Scientist: The target is a DUF5615 domain-containing protein from Actinomycetes, possibly just one domain of it.

Target sequence: MSAERLLLDEMFSPQLAQALHDDGFDVRAVAGDPSLAAASDVDVATWAARDGRRVLTENVRDYVPLVSALEPPLRLLLTSSRRYPRSRRNPAPLLKALTDWLGAGVDRGPIEWLP

Starting minibinder: EEFFFRRLSPEDAKLLRAFIEAYRSFVAAGFSAGDQEEFERFLEDALKKHNPELFRYFREAIRQ

Folding the sequences together gives this model.
Amino acid sequence: MSAERLLLDEMFSPQLAQALHDDGFDVRAVAGDPSLAAASDVDVATWAARDGRRVLTENVRDYVPLVSALEPPLRLLLTSSRRYPRSRRNPAPLLKALTDWLGAGVDRGPIEWLP
Amino acid sequence: EEFFFRRLSPEDAKLLRAFIEAYRSFVAAGFSAGDQEEFERFLEDALKKHNPELFRYFREAIRQ
């Protein structure tokens, strides 16, 4: 079974990616990656799609249209700061939700919402 | 396959399907009815700005 590999968009902390990595998941963060500094949403999405990574983002408006625009198609995990605030340095509810989501091992569609 | 998709260009159909999928996955994630209505309006607004002709197809598709 292939595990989900994530790319956290620039709004998420690199510390979150590190915590998920420490839990054994293949997660990278735009914010902590010098090669993606100043990358546009299109650049981030293109890189993620070609590297086989699903993008975690709150930015539905800019990312959902890219799902249909890219080859290979972009895959998304969507979330809301109303349910999972990003403002905390290490937001335990978000970390737990992502750990549970990544560990579930179920088939996933191209666009998912983090429950 | 829904009647609306047959009248759309392949590009428009793909865009519309992505917006529908975003909405349906939101509903499946267990957000409240009020949050679902707010998200529906958000998606309609986003789709109007991207392609003004598609928002009506979106509205019809999600009311099924």

Every structure and binding outcome here comes from computation, not measurement.

The binder's Lys14, in helix 2, only grazes the target's Ser68. How would you characterise the outcome of Lys14Thr?

Colleague: Predicted binding is severely impaired, and the mutant has no reliable placement on the target. Losing so faint a contact hardly explains that. Threonine branches at its beta carbon, which may unsettle the helix.

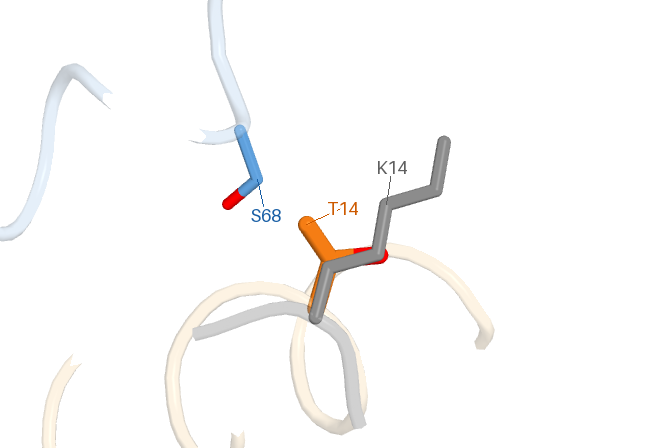
Lys14Thr beside the target's Ser68, with the old side chain gray, the new one orange and target residues blue. In every panel, a dashed line is a polar contact in that particular model; the discussion ignores those that don't recur across predictions.

Scientist: The binder's Lys49, in helix 3, sits near another positive charge, the target's Arg61. Does Lys49Ala undermine what the incumbent, our best design so far, does well?

Colleague: No, it keeps pace in the predictions. Alanine makes no lasting target contact. Any repulsion it removes is probably weak, so we keep lysine.

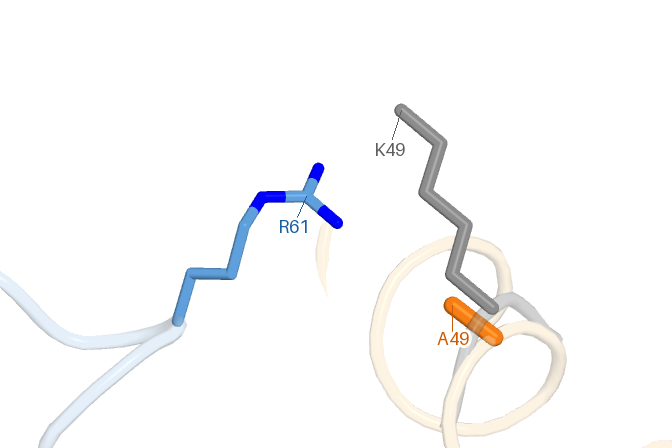
Lys49Ala with the target's Arg61.

Scientist: Leu15, in binder helix 2, rests against the target's Pro65. Is it true that Leu15Ile would leave binding unaffected?

Colleague: No, predicted binding drops sharply, and no dependable complex emerges. Isoleucine is as large and hydrophobic as leucine, so its beta branch may suit the helix or the local packing poorly.

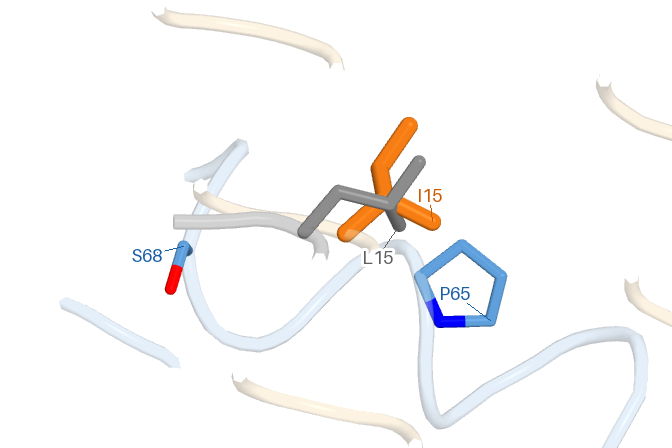
Leu15Ile with the target's Pro65 and Ser68.

Scientist: Phe19, on that same binder helix, covers the target's Val64 and Pro65. Is the Phe19Met mutant worse than the incumbent?

Colleague: Yes, it is predicted to be far worse, with its position on the target uncertain. A flexible methionine probably cannot replace the broad, rigid face that phenylalanine presents to this nonpolar patch.

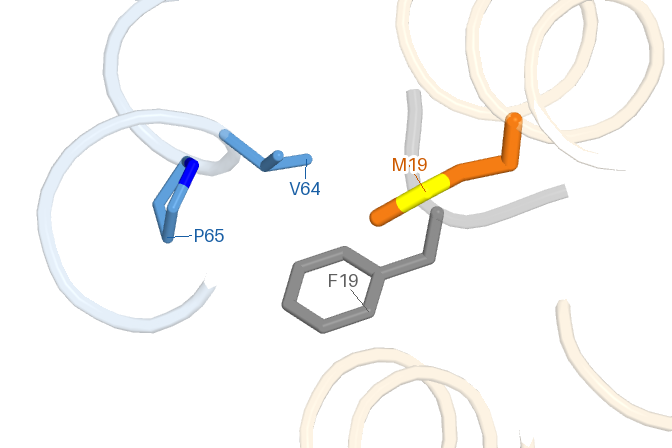
Phe19Met with the target's Val64 and Pro65.

Scientist: Ala46, in binder helix 3, touches the target's Arg61. I'm curious whether Ala46Ile holds the target more firmly.

Colleague: No, about as firmly in the model. Isoleucine still meets Arg61, while the binder's His50 loses contact with the target's Pro65. The added bulk seems to buy nothing overall, so alanine stays.

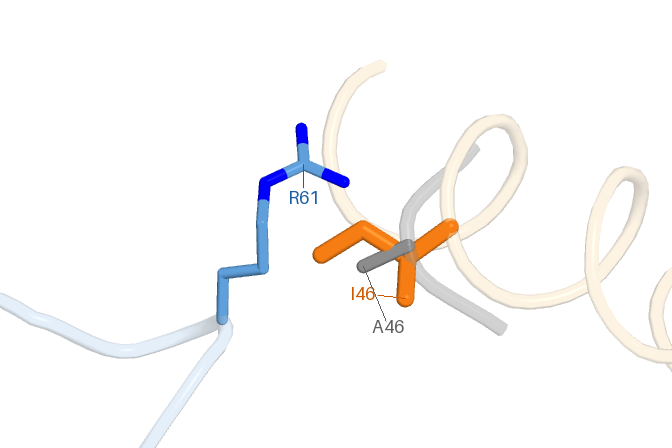
Ala46Ile with the target's Arg61.

Scientist: Back to the binder's Lys14 and its faint contact with the target's Ser68. What is the outcome of Lys14Ala?

Colleague: Predicted binding is essentially unchanged, and we keep the incumbent. Alanine also just brushes Ser68. Lysine's charge and length appear dispensable, which suggests that threonine's trouble came from its own shape.

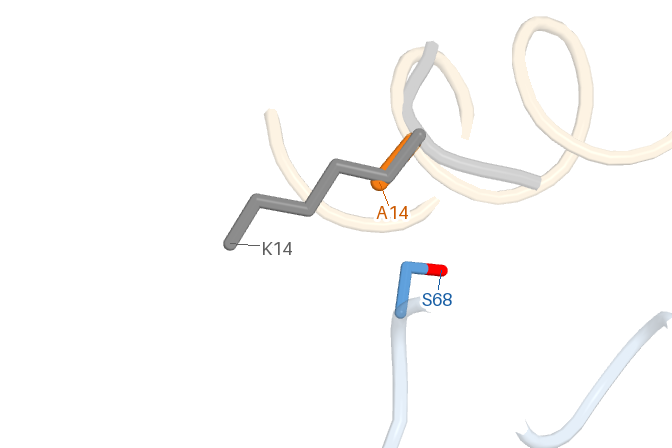
Lys14Ala with the target's Ser68.

Scientist: The binder's Ala46 still lies against the target's Arg61. Does Ala46Leu undermine the incumbent?

Colleague: No, it builds on it: predicted binding improves, and this mutant becomes the incumbent. Leucine keeps the Arg61 contact, and the binder's Ala22 now reaches the target's Ile111. Since isoleucine gave no gain, shape seems to matter. Leucine branches farther from the backbone and may settle better against arginine's hydrocarbon stem.

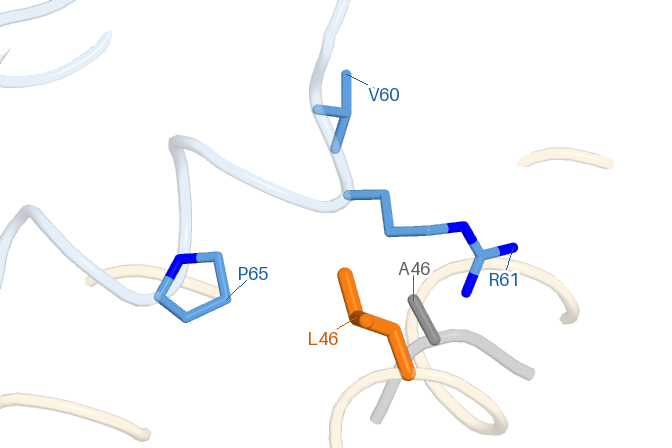
Ala46Leu with the target's Val60, Arg61 and Pro65.

Scientist: Ala22, in binder helix 2, nestles against the target's Val64 and Ile111, with a backbone hydrogen bond to Trp113. Would Ala22Ser leave binding unaffected?

Colleague: No, predicted binding falls steeply. Serine retains those contacts, and the binder's Ser25 even gains a hydrogen bond to the target's Trp113 backbone, so the contacts alone don't explain it. Burying a hydroxyl among nonpolar side chains may be the cost.

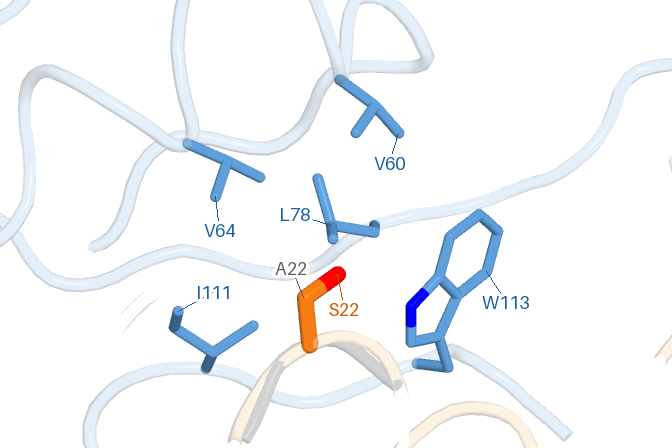
Ala22Ser with the target's Val60, Val64, Leu78, Ile111 and Trp113.

Scientist: Gly30, in the binder loop after helix 2, skims the target's Arg83. Is Gly30Gln worse than the incumbent?

Colleague: No, it is predicted to be equivalent, and glycine stays. Gln30 makes a backbone hydrogen bond to Arg83, and the binder's Ser25 gains one to the target's Trp113. But the binder's Ala18 and His50 lose the target's Val67 and Pro65, respectively, so gains and losses may cancel.

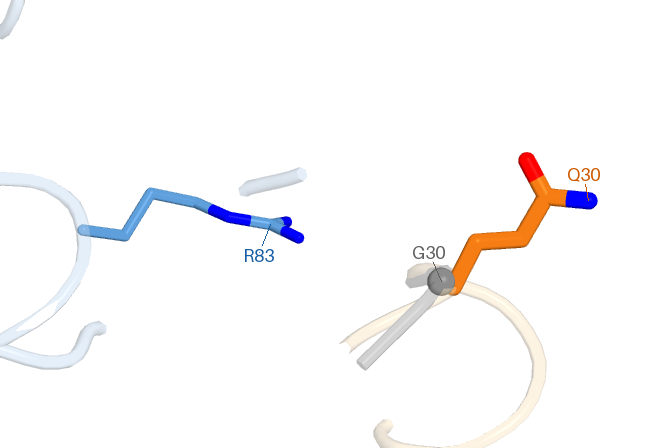
Gly30Gln with the target's Arg83.

Scientist: Glu21, in binder helix 2, leans on the target's Pro110 and Ile111. Does Glu21Arg give a firmer hold?

Colleague: No, the predicted hold is weaker. Arginine forms a salt bridge with the target's Glu112, hydrogen-bonds to the Asp107 backbone and touches Arg108 and Gly109. Meanwhile, the binder's Lys14, Ala18 and Ala22 lose their packing on the target's Ser68, Val67 and Val64, respectively. The new polar contacts seem to draw the helix away from more valuable ones.

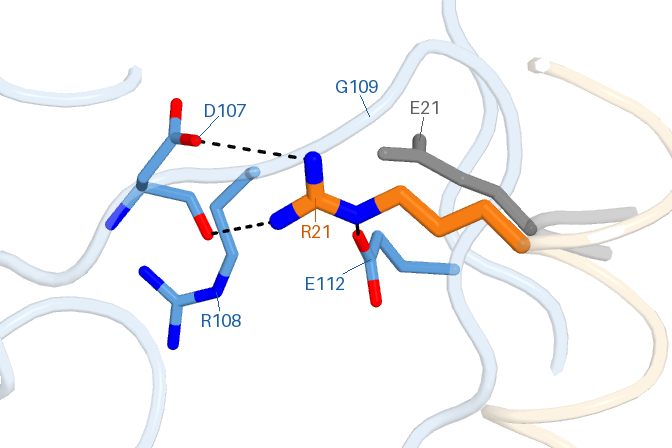
Glu21Arg with the target's Asp107, Arg108, Gly109 and Glu112, the old binder overlaid on the new pose.

Scientist: Ser25, a turn farther along the binder helix, touches the target's Glu112. How would you characterise Ser25Trp?

Colleague: Predicted binding is badly impaired, with no trustworthy docking arrangement. The helix runs close to a target strand here, probably leaving too little room for tryptophan.

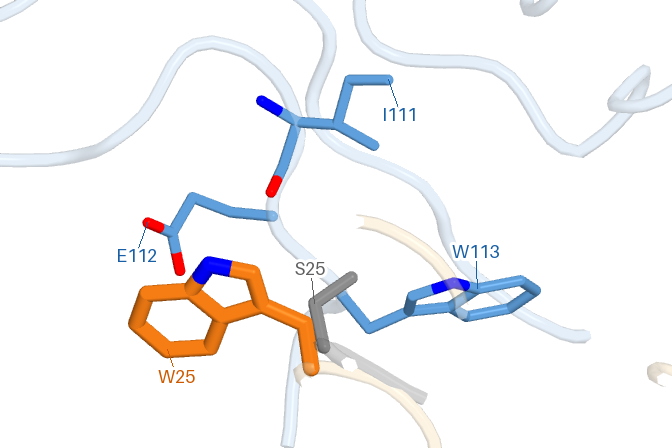
Ser25Trp with the target's Ile111, Glu112 and Trp113, the mutant overlaid on the earlier design's pose.

Scientist: In the current incumbent, the binder's Lys14 lies against the target's Ser68 and forms a salt bridge with Glu71. Does Lys14Trp undermine that design?

Colleague: No, it improves predicted binding and becomes the incumbent. The salt bridge goes, but tryptophan spans the target's Val67, Ser68, Pro73 and Pro110. The binder's Ala18 shifts from Val67 to Pro110, Phe19 trades Pro65 for Ile111, and Ser25 hydrogen-bonds to Glu112. The large ring probably covers a mostly nonpolar patch that lysine, alanine and threonine cannot fill.

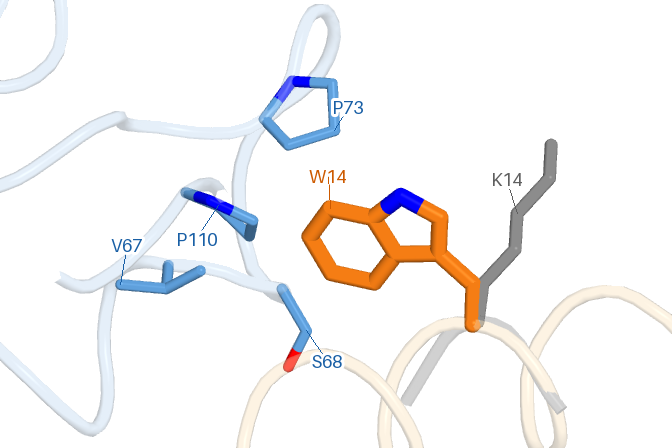
Lys14Trp with the target's Val67, Ser68, Pro73 and Pro110, the old binder overlaid on the new pose.

Scientist: The binder's Leu15 now only brushes the target's Ser68. Is it true that Leu15Val would make no difference?

Colleague: No, predicted binding drops. Valine grazes the target's Pro65, while the neighbouring binder residue Trp14 picks up Ala69 but loses Val67, Pro73 and Pro110. Both beta-branched replacements fare badly, suggesting that leucine helps position the helix despite touching little itself.

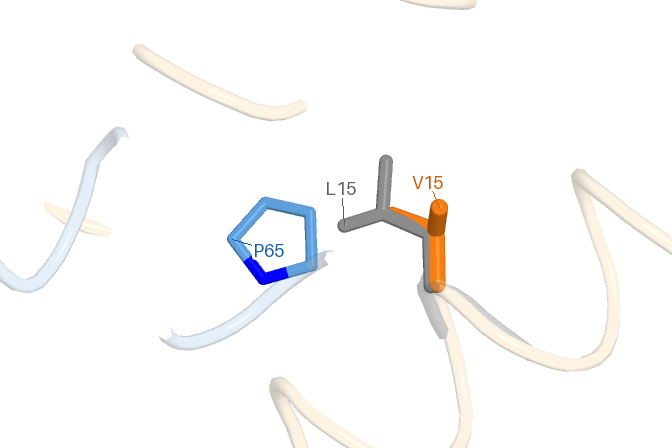
Leu15Val with the target's Pro65, the old binder overlaid on the new pose.

Scientist: Phe39, in binder helix 3, sits against the target's Val60 and Trp113. Is Phe39Tyr worse than the incumbent?

Colleague: Yes, it is worse in the predictions. Tyrosine stays against Trp113 and hydrogen-bonds to it, but loses Val60. That bond apparently fails to repay the lost packing and the cost of taking a hydroxyl out of water.

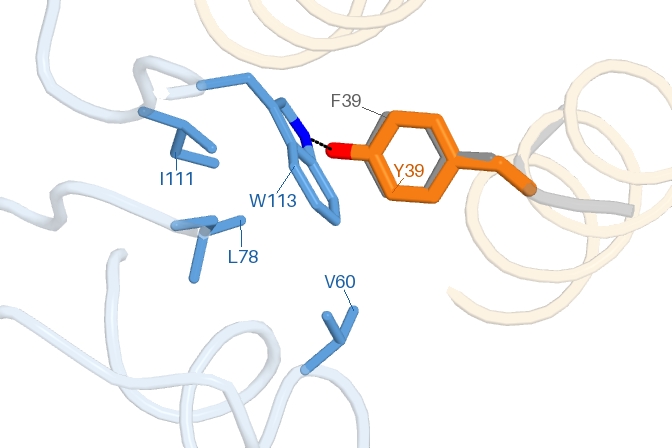
Phe39Tyr with the target's Val60, Leu78, Ile111 and Trp113.

Scientist: Leu43, also in binder helix 3, makes marginal contact with the target's Val64. I wonder whether Leu43Tyr binds more firmly.

Colleague: No, far less firmly, according to the model. Tyrosine only skims the target's Val64 and Ile111, and the small contact gains elsewhere don't explain the decline. A larger, polar-tipped ring may crowd the space where the binder's helices meet the target.

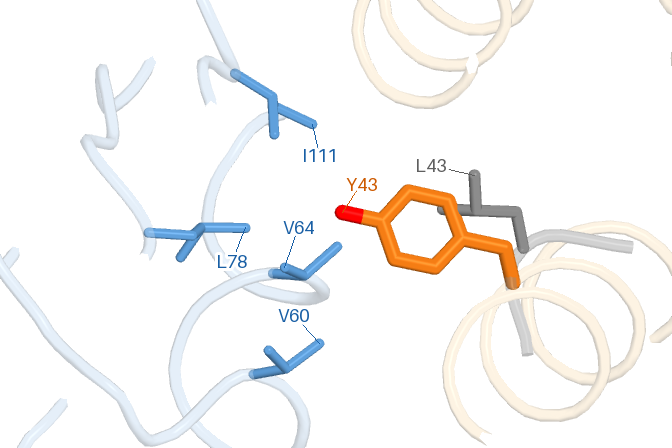
Leu43Tyr with the target's Val60, Val64, Leu78 and Ile111.

Scientist: The binder's Phe19 now bridges the target's Val64 and Ile111. What does Phe19Tyr do?

Colleague: It impairs predicted binding. Tyrosine lies on Val64 and Pro65 instead, and the binder's Trp14 loses the target's Val67, Pro73 and Pro110. A new salt bridge from the binder's Glu38 to the target's Arg82 doesn't make up for it. Together with the methionine result, this suggests the site needs a wholly nonpolar ring.

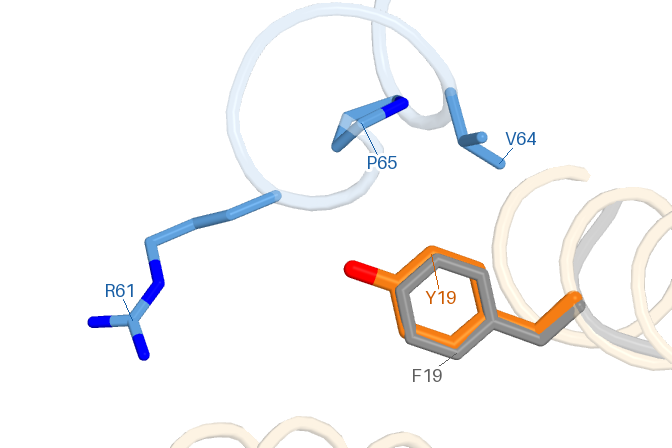
Phe19Tyr with the target's Arg61, Val64 and Pro65, the old binder overlaid on the new pose.

Scientist: Phe26, in binder helix 2, rests on the target's Trp113. Does Phe26Leu undermine the incumbent?

Colleague: No, predicted binding rises, and we carry this mutant forward. Leucine keeps the Trp113 contact. The binder's Ser25 now packs against the target's Glu112 and Phe39 reaches Leu78, although Phe31 loses Ser80. A smaller hydrophobic side chain may let its neighbours settle closer.

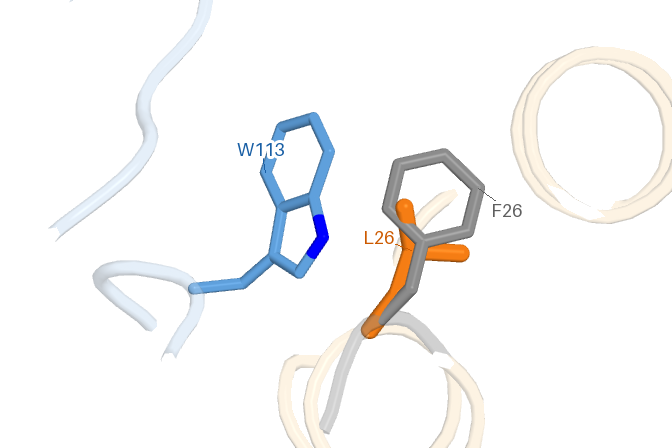
Phe26Leu with the target's Trp113.

Scientist: The binder's Trp14 covers the target's Val67, Ser68, Pro73 and Pro110. Would Trp14Phe leave binding unaffected?

Colleague: Yes, predicted binding is essentially unaffected, so tryptophan stays. Phenylalanine reaches the same residues, which suggests that either aromatic ring covers enough of the patch.

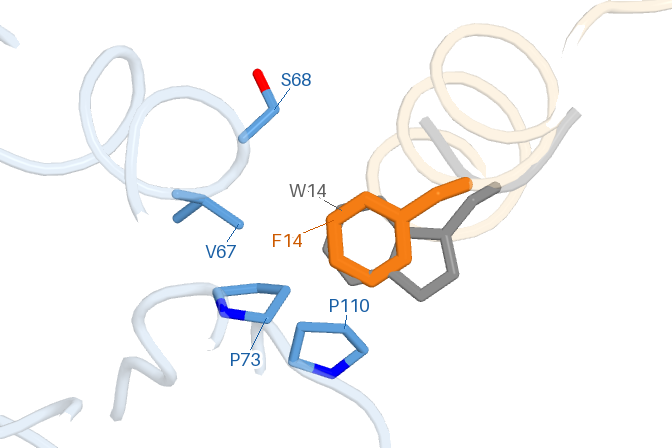
Trp14Phe with the target's Val67, Ser68, Pro73 and Pro110.

Scientist: Which design comes out best overall?

Colleague: The one carrying Ala46Leu, Lys14Trp and Phe26Leu. It is predicted to bind far better than the starting design, with a confidently modelled interface.

Final sequence: EEFFFRRLSPEDAWLLRAFIEAYRSLVAAGFSAGDQEEFERFLEDLLKKHNPELFRYFREAIRQ

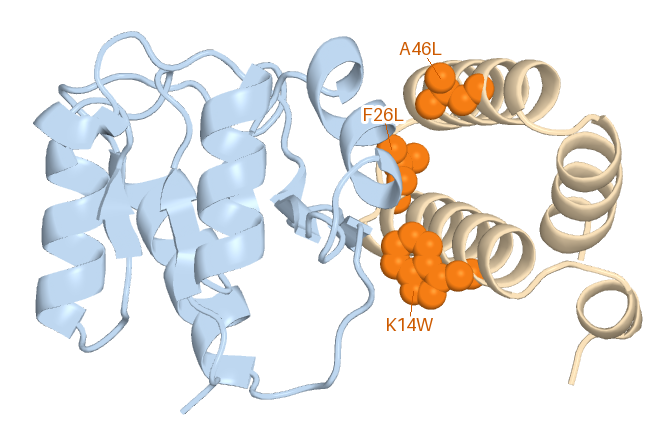
The final complex, with the target pale blue, the binder pale orange and side chains that differ from the start as orange spheres.

Scientist: So what does this target want from a binder?

Colleague: The predictions favor well-fitted nonpolar packing from two helices. On binder helix 2, that means tryptophan or phenylalanine at position 14 over the target's Val67, Pro73 and Pro110, with leucine beside it at 15. Phe19 covers the target's Val64 and Ile111, a small nonpolar Ala22 meets Ile111, and Leu26 suits Trp113.

On binder helix 3, they favor Phe39 against the target's Val60, Leu78 and Trp113, leucine at 43, and Leu46, which ends up against Pro65. The binder's Ser25 stays small and hydrogen-bonds to the target's Glu112 and the Trp113 backbone. Three binder residues that were never varied also support the modelled interface: Phe31 against the target's Arg83 and Trp113, Phe42 against Val60, Arg61 and Val64, and Asp35 paired with Arg82.

The predictions argue against beta-branched residues at binder positions 14 and 15, methionine at 19, a bulky ring at 25, and hydroxyl-bearing side chains at 19, 22, 39 and 43. They also disfavor buying a salt bridge or hydrogen bond at the expense of nonpolar packing, as Glu21Arg and Phe39Tyr appear to do.